Engineer: The target is a cupin domain-containing protein from Halobacteria.

Target sequence: MGTNTSSLGNFSRRTVLKAGAAASGAIALSASATADDEDETDVDEPDGFEVTVVAEHAPFPDEVAATFDVTYDDAEDPITVNLEDASTVVLAEAVWEEGARSGWHRHPGMSIVRMLEGEIDHTMEDDCVSRTYEAGDAWIDPGHIHKADSEDGAVASVTFLGIPDGEPATEWVEPVDC

Starting minibinder: GKEYEYTYLLSPKVESTLKYKDEDDEEILARRLSFAQFLAEQAFQVAQSKNKATEIIVRIEDNVEVTVKKIQ

Structure prediction before any mutation:
Amino acid sequence: MGTNTSSLGNFSRRTVLKAGAAASGAIALSASATADDEDETDVDEPDGFEVTVVAEHAPFPDEVAATFDVTYDDAEDPITVNLEDASTVVLAEAVWEEGARSGWHRHPGMSIVRMLEGEIDHTMEDDCVSRTYEAGDAWIDPGHIHKADSEDGAVASVTFLGIPDGEPATEWVEPVDC
Amino acid sequence: GKEYEYTYLLSPKVESTLKYKDEDDEEILARRLSFAQFLAEQAFQVAQSKNKATEIIVRIEDNVEVTVKKIQ
Repeated sequence: MGTNTSSLGNFSRRTVLKAGAAASGAIALSASATADDEDETDVDEPDGFEVTVVAEHAPFPDEVAATFDVTYDDAEDPITVNLEDASTVVLAEAVWEEGARSGWHRHPGMSIVRMLEGEIDHTMEDDCVSRTYEAGDAWIDPGHIHKADSEDGAVASVTFLGIPDGEPATEWVEPVDC
Repeated sequence: GKEYEYTYLLSPKVESTLKYKDEDDEEILARRLSFAQFLAEQAFQVAQSKNKATEIIVRIEDNVEVTVKKIQ
């Protein structure tokens, strides 16, 4: 266990290479299965945005509670995430087409996002601050209501923590009025 | 319980502090420290990007804490 640090980097790289291209956007698509309710309260559905699961259940303890506190220098308050069980790890790839919109959504857990190509504008309901991330950047998505859009397209690697096994990773909601 | 604290520079601009308490079960502590290392590596990637996150504190259960902080 103690010498397994290379497996974290290798695991992510190896997993993406073997599974990611064929996997559907199951996390995003399974969460987008909505009732046929067509009134003005429709959720903010994604357009040109797809998330593909690359691997599930990384080899960590069966149950590990974790709390994250993230301080941003351009926001009034830190963002706090409490995970009752952070040991469930899902590795995924997110792809934005040119002009893509993720739609406003939330997750039952959190994720660490790493930009591989292009750039996106990420906005959270918590502070309504738009932050641009480009290739080489990373951030913590607390799983609170948020969106991410891309004018020119982008690709990101996503490490989800705390998504209950067998549950949807994403719930789309009505647009937030920032 | 006895407490430990270690601070390391992960880069010229990013510092990590690991704090933990002794645990009767050494295997449980080792696994929590290993998980803390994984999360610290993730937090480091966040802290070194050009985003506005200046400090990330990760607490694992009641006995392990990692702080990853921009220092410039």

Analyst: Every structure and effect on binding here is predicted, not measured.

Engineer: What happens with I to R at position 56 and I to D at 57 of the binder?

Analyst: The pair is predicted to be severely damaging, with no reliable placement of the binder. In the parent sequence, I56 rests against target V70 and I140, while I57 pairs its backbone with target D69. Putting charges into this strand probably disrupts the fit, though either substitution could be responsible.

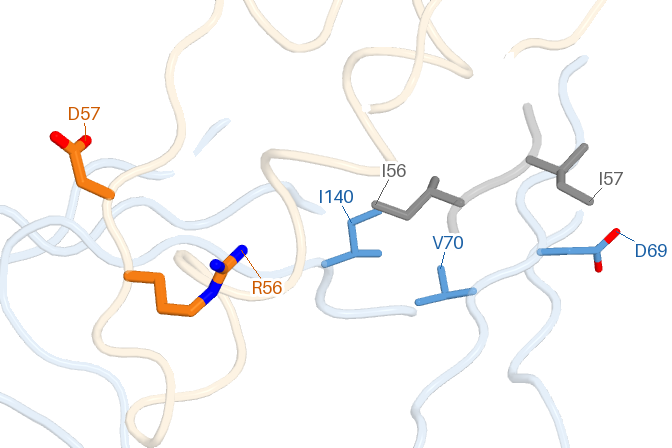
I56R and I57D, overlaid on the parent's pose near target D69, V70 and I140, with old side chains gray, new ones orange and target residues blue. Only one of the repeated predictions is pictured each time, with dashes for its possible hydrogen bonds; the text counts only contacts that most of the models share.

Engineer: What about K to M at position 52, T to E at 54 and R to Q at 59?

Analyst: This variant is predicted to bind more weakly. Backbone pairing survives, but binder Q59 loses arginine's salt bridge to target D69, M52 loses packing against target D73 and D74, and E54 brings a negative charge beside D73. These changes plausibly suit an acidic surface poorly.

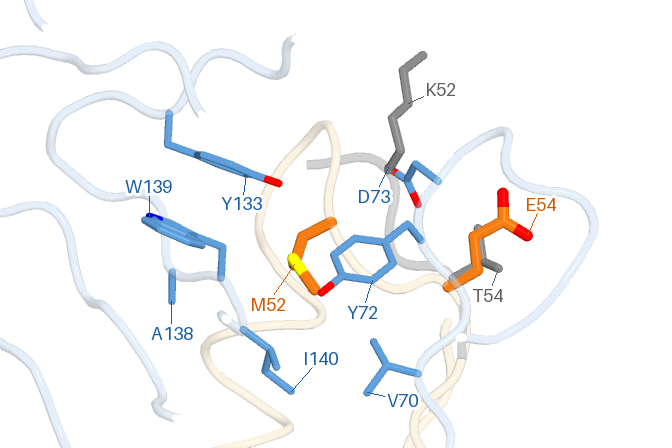
K52M and T54E around target Y72, D73 and Y133.

Engineer: And S to Q at position 34 with F to K at 35?

Analyst: Those are expected to hurt. Position 34 makes no lasting contact either way. On the binder's helix, F35 nestles among target F60, V64 and A86. Lysine keeps the F60 contact and hydrogen-bonds to the A86 backbone, but probably covers this hydrophobic patch less well.

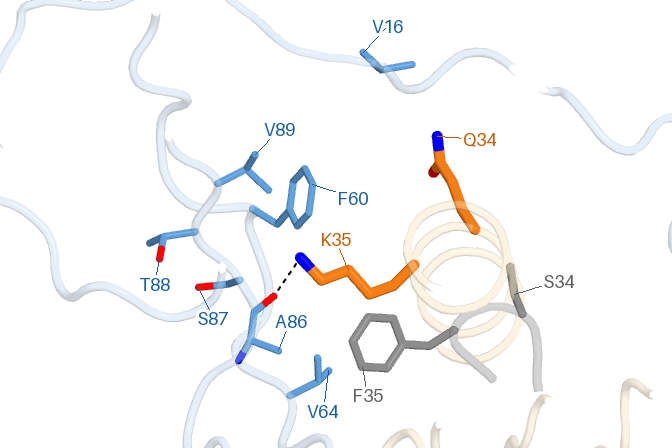
F35K and S34Q with target F60, V64 and A86.

Engineer: How about F to A at position 38, E to Q at 55 and I to R at 57?

Analyst: Weaker binding is predicted. Binder positions 55 and 57 keep their backbone bonds, but A38 loses phenylalanine's faint contact with target T159 and L161. Elsewhere, binder R59 loses its salt bridge to target D69, and binder Q42 its hydrogen bond to target R114. No single cause stands out.

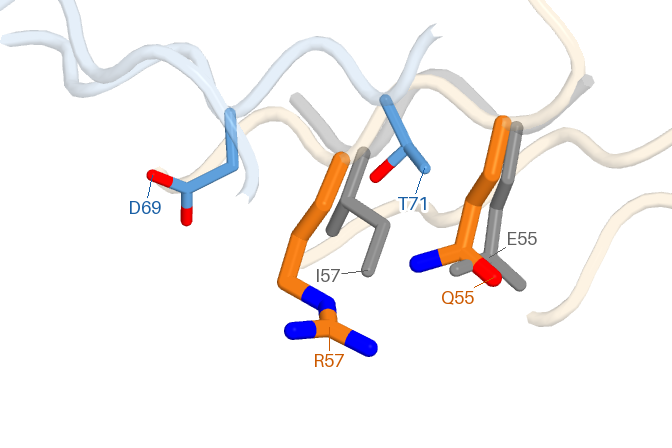
I57R and E55Q beside target D69 and T71.

Engineer: Suppose we take K to L at position 50, R to A at 59 and I to A at 60?

Analyst: That is predicted to be very harmful, leaving no dependable model of the complex. In the parent sequence, K50's backbone bonds to target D137, R59 pairs with target D69, and I60 grazes target V64 and A65. Losing the R59 charge pair may contribute, but the effects cannot be separated.

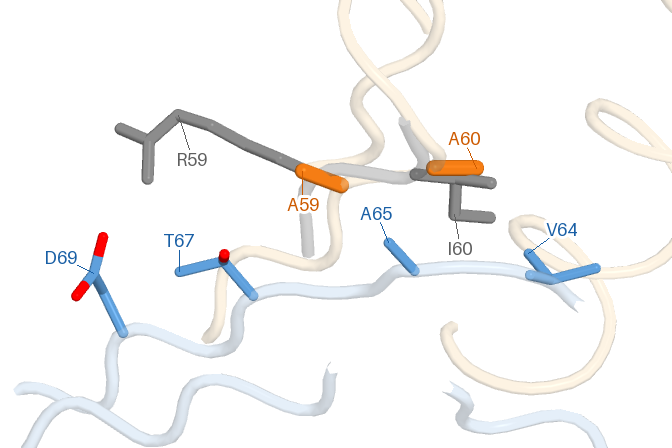
R59A and I60A, overlaid on the parent's pose near target V64, A65, T67 and D69.

Engineer: What do E to T at position 41 and T to K at 54 do?

Analyst: They are predicted to be tolerated, with no clear gain, so the parent sequence stays. Position 41 has no stable target contact. Binder K54 preserves backbone pairing with target T71 and lies along Y72 and D73, while binder N51 loses contacts. Lysine may suit this acidic neighborhood better than glutamate.

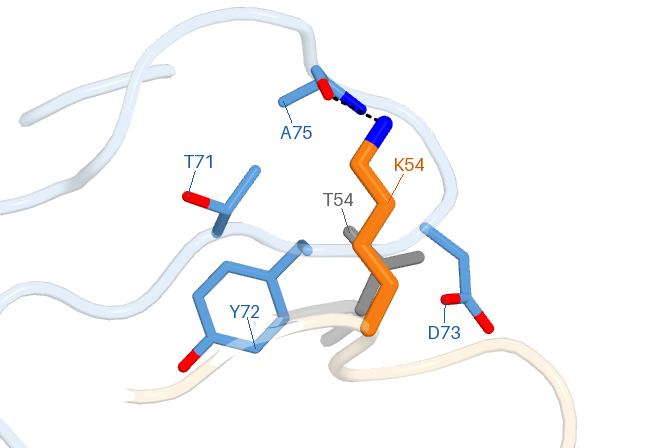
T54K alongside target T71, Y72, D73 and A75.

Engineer: And I to K at position 28 with Q to E at 45?

Analyst: This pair is predicted to be advantageous and becomes the parent sequence. Binder Q45 only brushes target R114 and A138, whereas E45 forms a salt bridge with R114. That is the visible gain, though K28 could contribute without a firm contact.

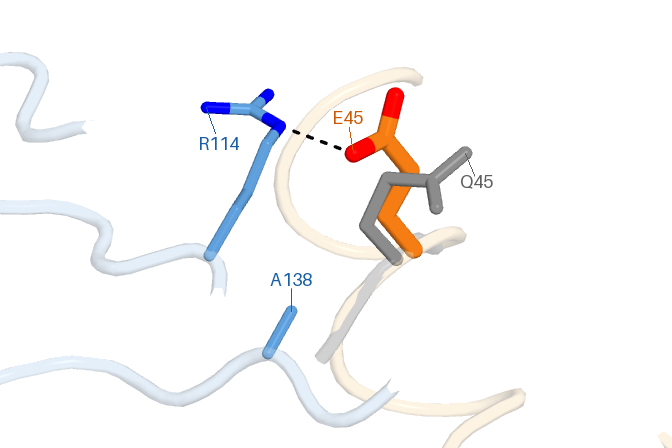
Q45E next to target R114 and A138.

Engineer: What about N to S at position 51, K to G at 52 and A to V at 53?

Analyst: The variant is predicted to bind more tightly, and all three are carried forward. Binder S51 trades asparagine's hydrogen bond to target A138 for a backbone bond to Y133 and contact with W139. G52 sheds side-chain contacts but retains backbone pairing with target D73. V53 reaches target V70 as well as Y72. Glycine's flexibility and valine's added bulk may together seat the loop better.

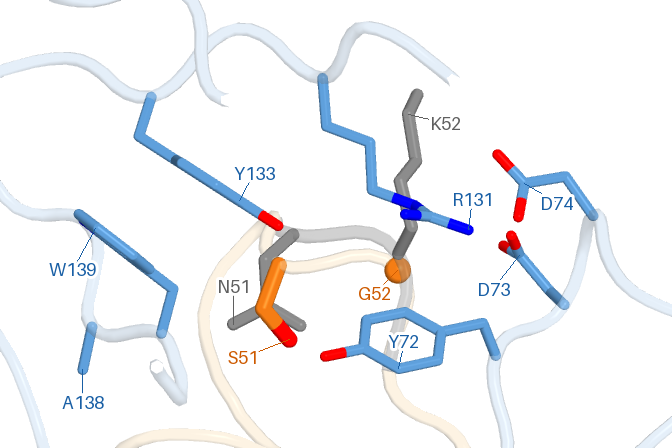
K52G and N51S near target D73, Y133, A138 and W139.

Engineer: How do F to Y at position 35 and K to L at 50 fare?

Analyst: They are expected to hurt badly. Binder Y35 keeps the ring's contacts and adds a hydrogen bond to the target's A86 backbone. L50 gives up lysine's salt bridge with target E134 and its contact with D137. Leucine may suit that acidic spot poorly, but burying tyrosine's hydroxyl could also be costly.

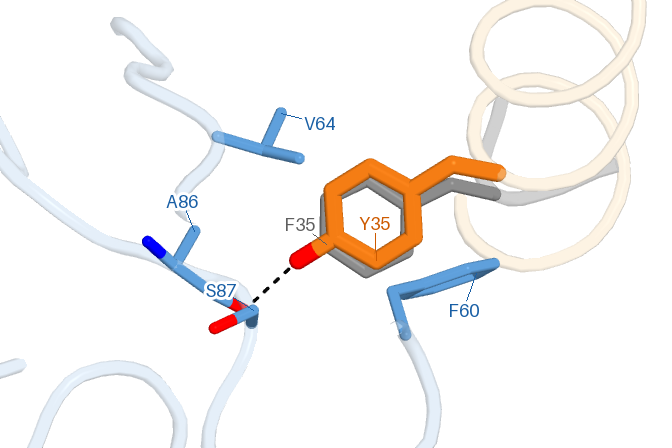
F35Y among target F60, V64, A86 and S87.

Engineer: And V to P at position 58 with E to T at 61?

Analyst: Much weaker binding is predicted. Binder P58 still touches target F68, and T61 keeps backbone pairing with target A65 while losing an additional hydrogen bond there. Those modest changes hardly explain the drop. Proline, which lacks a backbone NH, may destabilize the binder's strand.

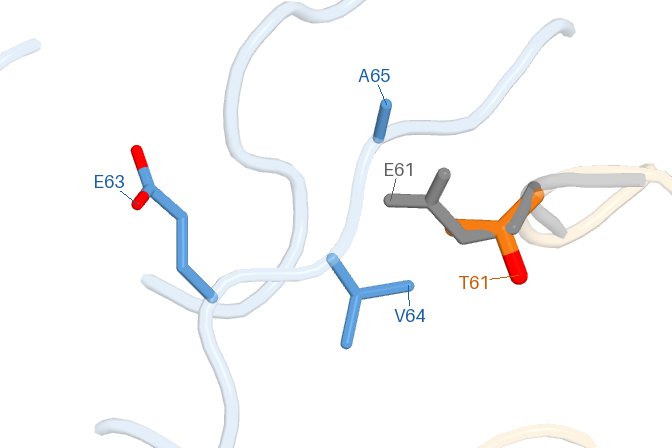
E61T beside target E63, V64 and A65.

Engineer: What about F to V at position 35 and F to H at 38?

Analyst: Together they are predicted to be highly damaging. Binder V35 retains only target F60, losing V64 and A86. H38 merely skims target F60, where phenylalanine lies against both F60 and V89. Smaller or more polar side chains probably leave this hydrophobic patch underfilled.

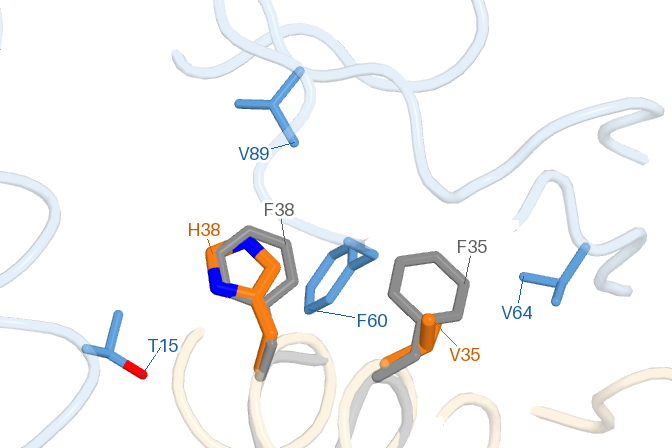
F35V and F38H near target F60, V64 and V89, with the old binder overlaid on the new pose.

Engineer: And F to L at position 38 with E to Y at 55?

Analyst: This variant is predicted to bind far more weakly. Binder L38 has no lasting target contact, and Y55 pairs with target D69 instead of T71. The binder shifts, and its helix loses contact with target A86, F68 and I112. Either substitution might cause the slip.

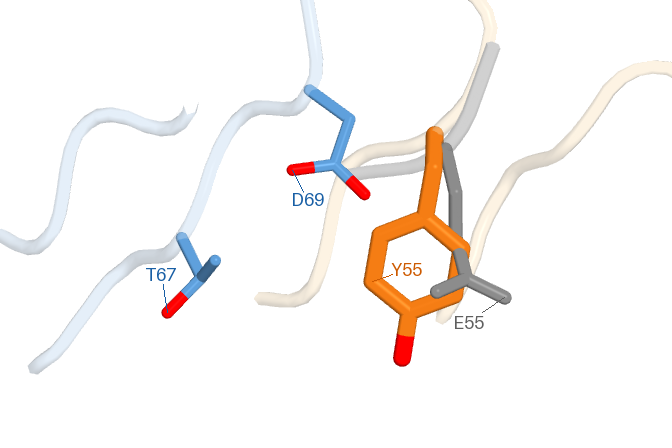
E55Y near target T67 and D69, with the old binder overlaid on the new pose.

Engineer: What happens with E to R at position 45 and I to L at 60?

Analyst: The pair is predicted to be harmless but offers no gain, so it is not kept. Binder R45 loses the salt bridge and lies against the like-charged target R114, while L60 touches target A66 as well as V64. Added packing may compensate, or the bridge may matter less than it first appears.

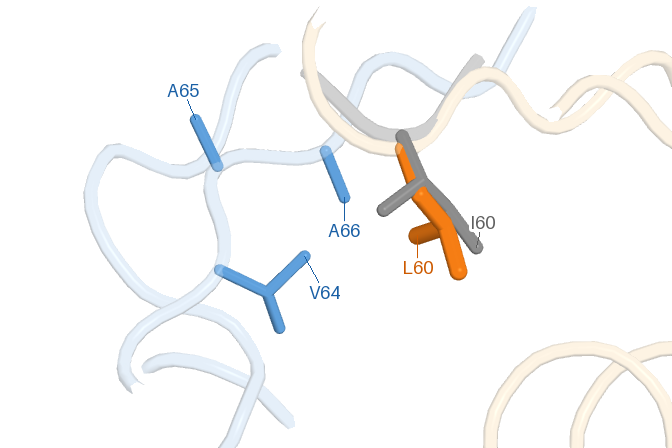
I60L with target V64, A65 and A66.

Engineer: How about K to T at position 28 and V to L at 46?

Analyst: These are predicted to be very harmful. Binder T28 loses only a glancing contact with target D62, and L46 touches target A138, W139 and I140 just as valine does. The contacts do not explain it, although leucine might be too large for the site.

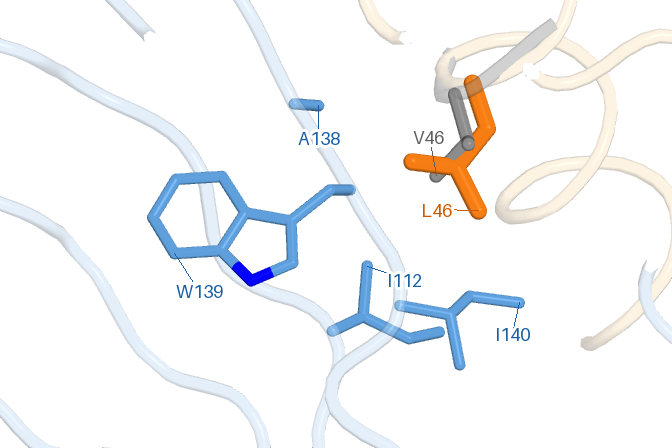
V46L against target I112, A138, W139 and I140.

Engineer: And K to Q at position 50 with V to T at 58?

Analyst: Little change in binding is predicted, and the parent sequence stands. Binder Q50 loses the salt bridge to target E134, so that bridge seems dispensable, at least with a polar replacement. T58 keeps the contact with target F68, probably because threonine shares valine's branched, strand-friendly shape.

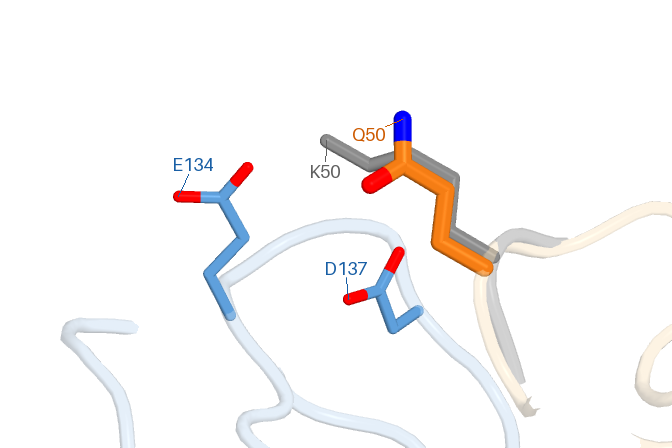
K50Q near target E134 and D137.

Engineer: What about F to A at position 35, Q to Y at 42 and E to G at 45?

Analyst: That combination is expected to hurt greatly. Binder A35 and G45 lose their target contacts. Y42 still meets target I112 but lacks glutamine's hydrogen bond to R114, and binder V46 loses target W139 and I140. The helix probably loses its grip at several points, and glycine may also destabilize it.

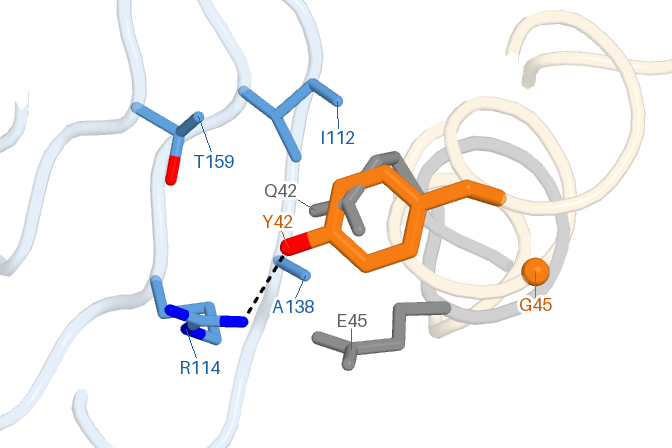
Q42Y and E45G near target I112, R114, A138 and T159.

Engineer: And F to W at position 38 with Q to V at 42?

Analyst: The pair is predicted to be helpful and becomes the parent sequence. Binder W38 keeps target F60 and reaches L161 in place of V89. V42 stays against target I112 without the R114 hydrogen bond, while binder E45 gains packing against target R114 and A138. A larger ring beside a compact hydrophobic residue may fit this surface better.

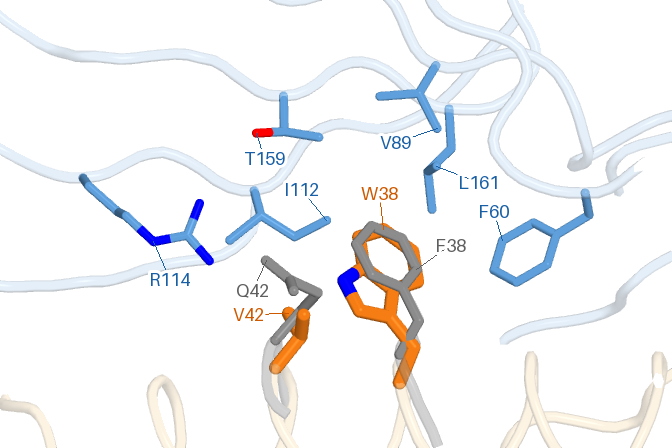
F38W and Q42V among target F60, I112, R114 and L161.

Engineer: Which design comes out best overall?

Analyst: That last variant, which is predicted to bind far more tightly than the starting design, with a confidently modelled interface. It carries K28, W38, V42, E45, S51, G52 and V53.

Final sequence: GKEYEYTYLLSPKVESTLKYKDEDDEEKLARRLSFAQWLAEVAFEVAQSKSGVTEIIVRIEDNVEVTVKKIQ

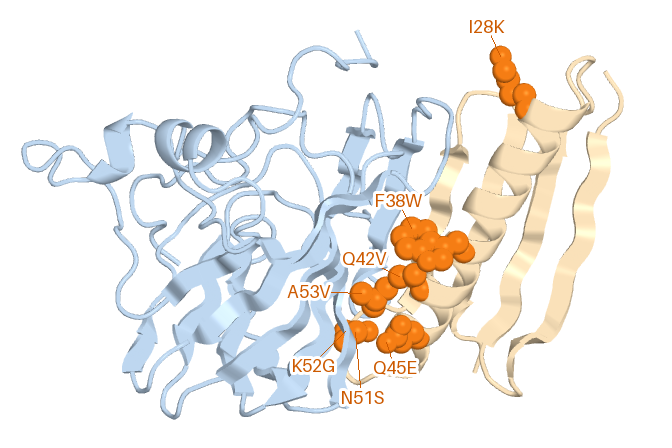
The final complex, with the target pale blue, the binder pale orange and side chains that differ from the start as orange spheres.

Engineer: So what does this target want from a binder?

Analyst: The predictions favor a hydrophobic helix face beside a strand that pairs with the target's backbone. On the helix, they favor F35 against target F60, V64 and A86, a large aromatic at 38, L39 against target F68, and compact valines at 42 and 46 against target I112 and A138 to I140. Glutamate at 45 complements target R114, though arginine is tolerated alongside L60.

In the binder's loop, they favor a polar residue at 50, followed by S51, G52 and V53. Binder positions 54 to 61 run along target T71 to A65, with I56 against target I140, valine or threonine at 58, and R59 facing target D69.

Since substitutions come in groups, individual blame is uncertain. Still, the predictions argue against replacing F35, shrinking position 38, leucine at 46 or 50, an acid at 54, charges at 56 and 57, proline at 58, and removing R59.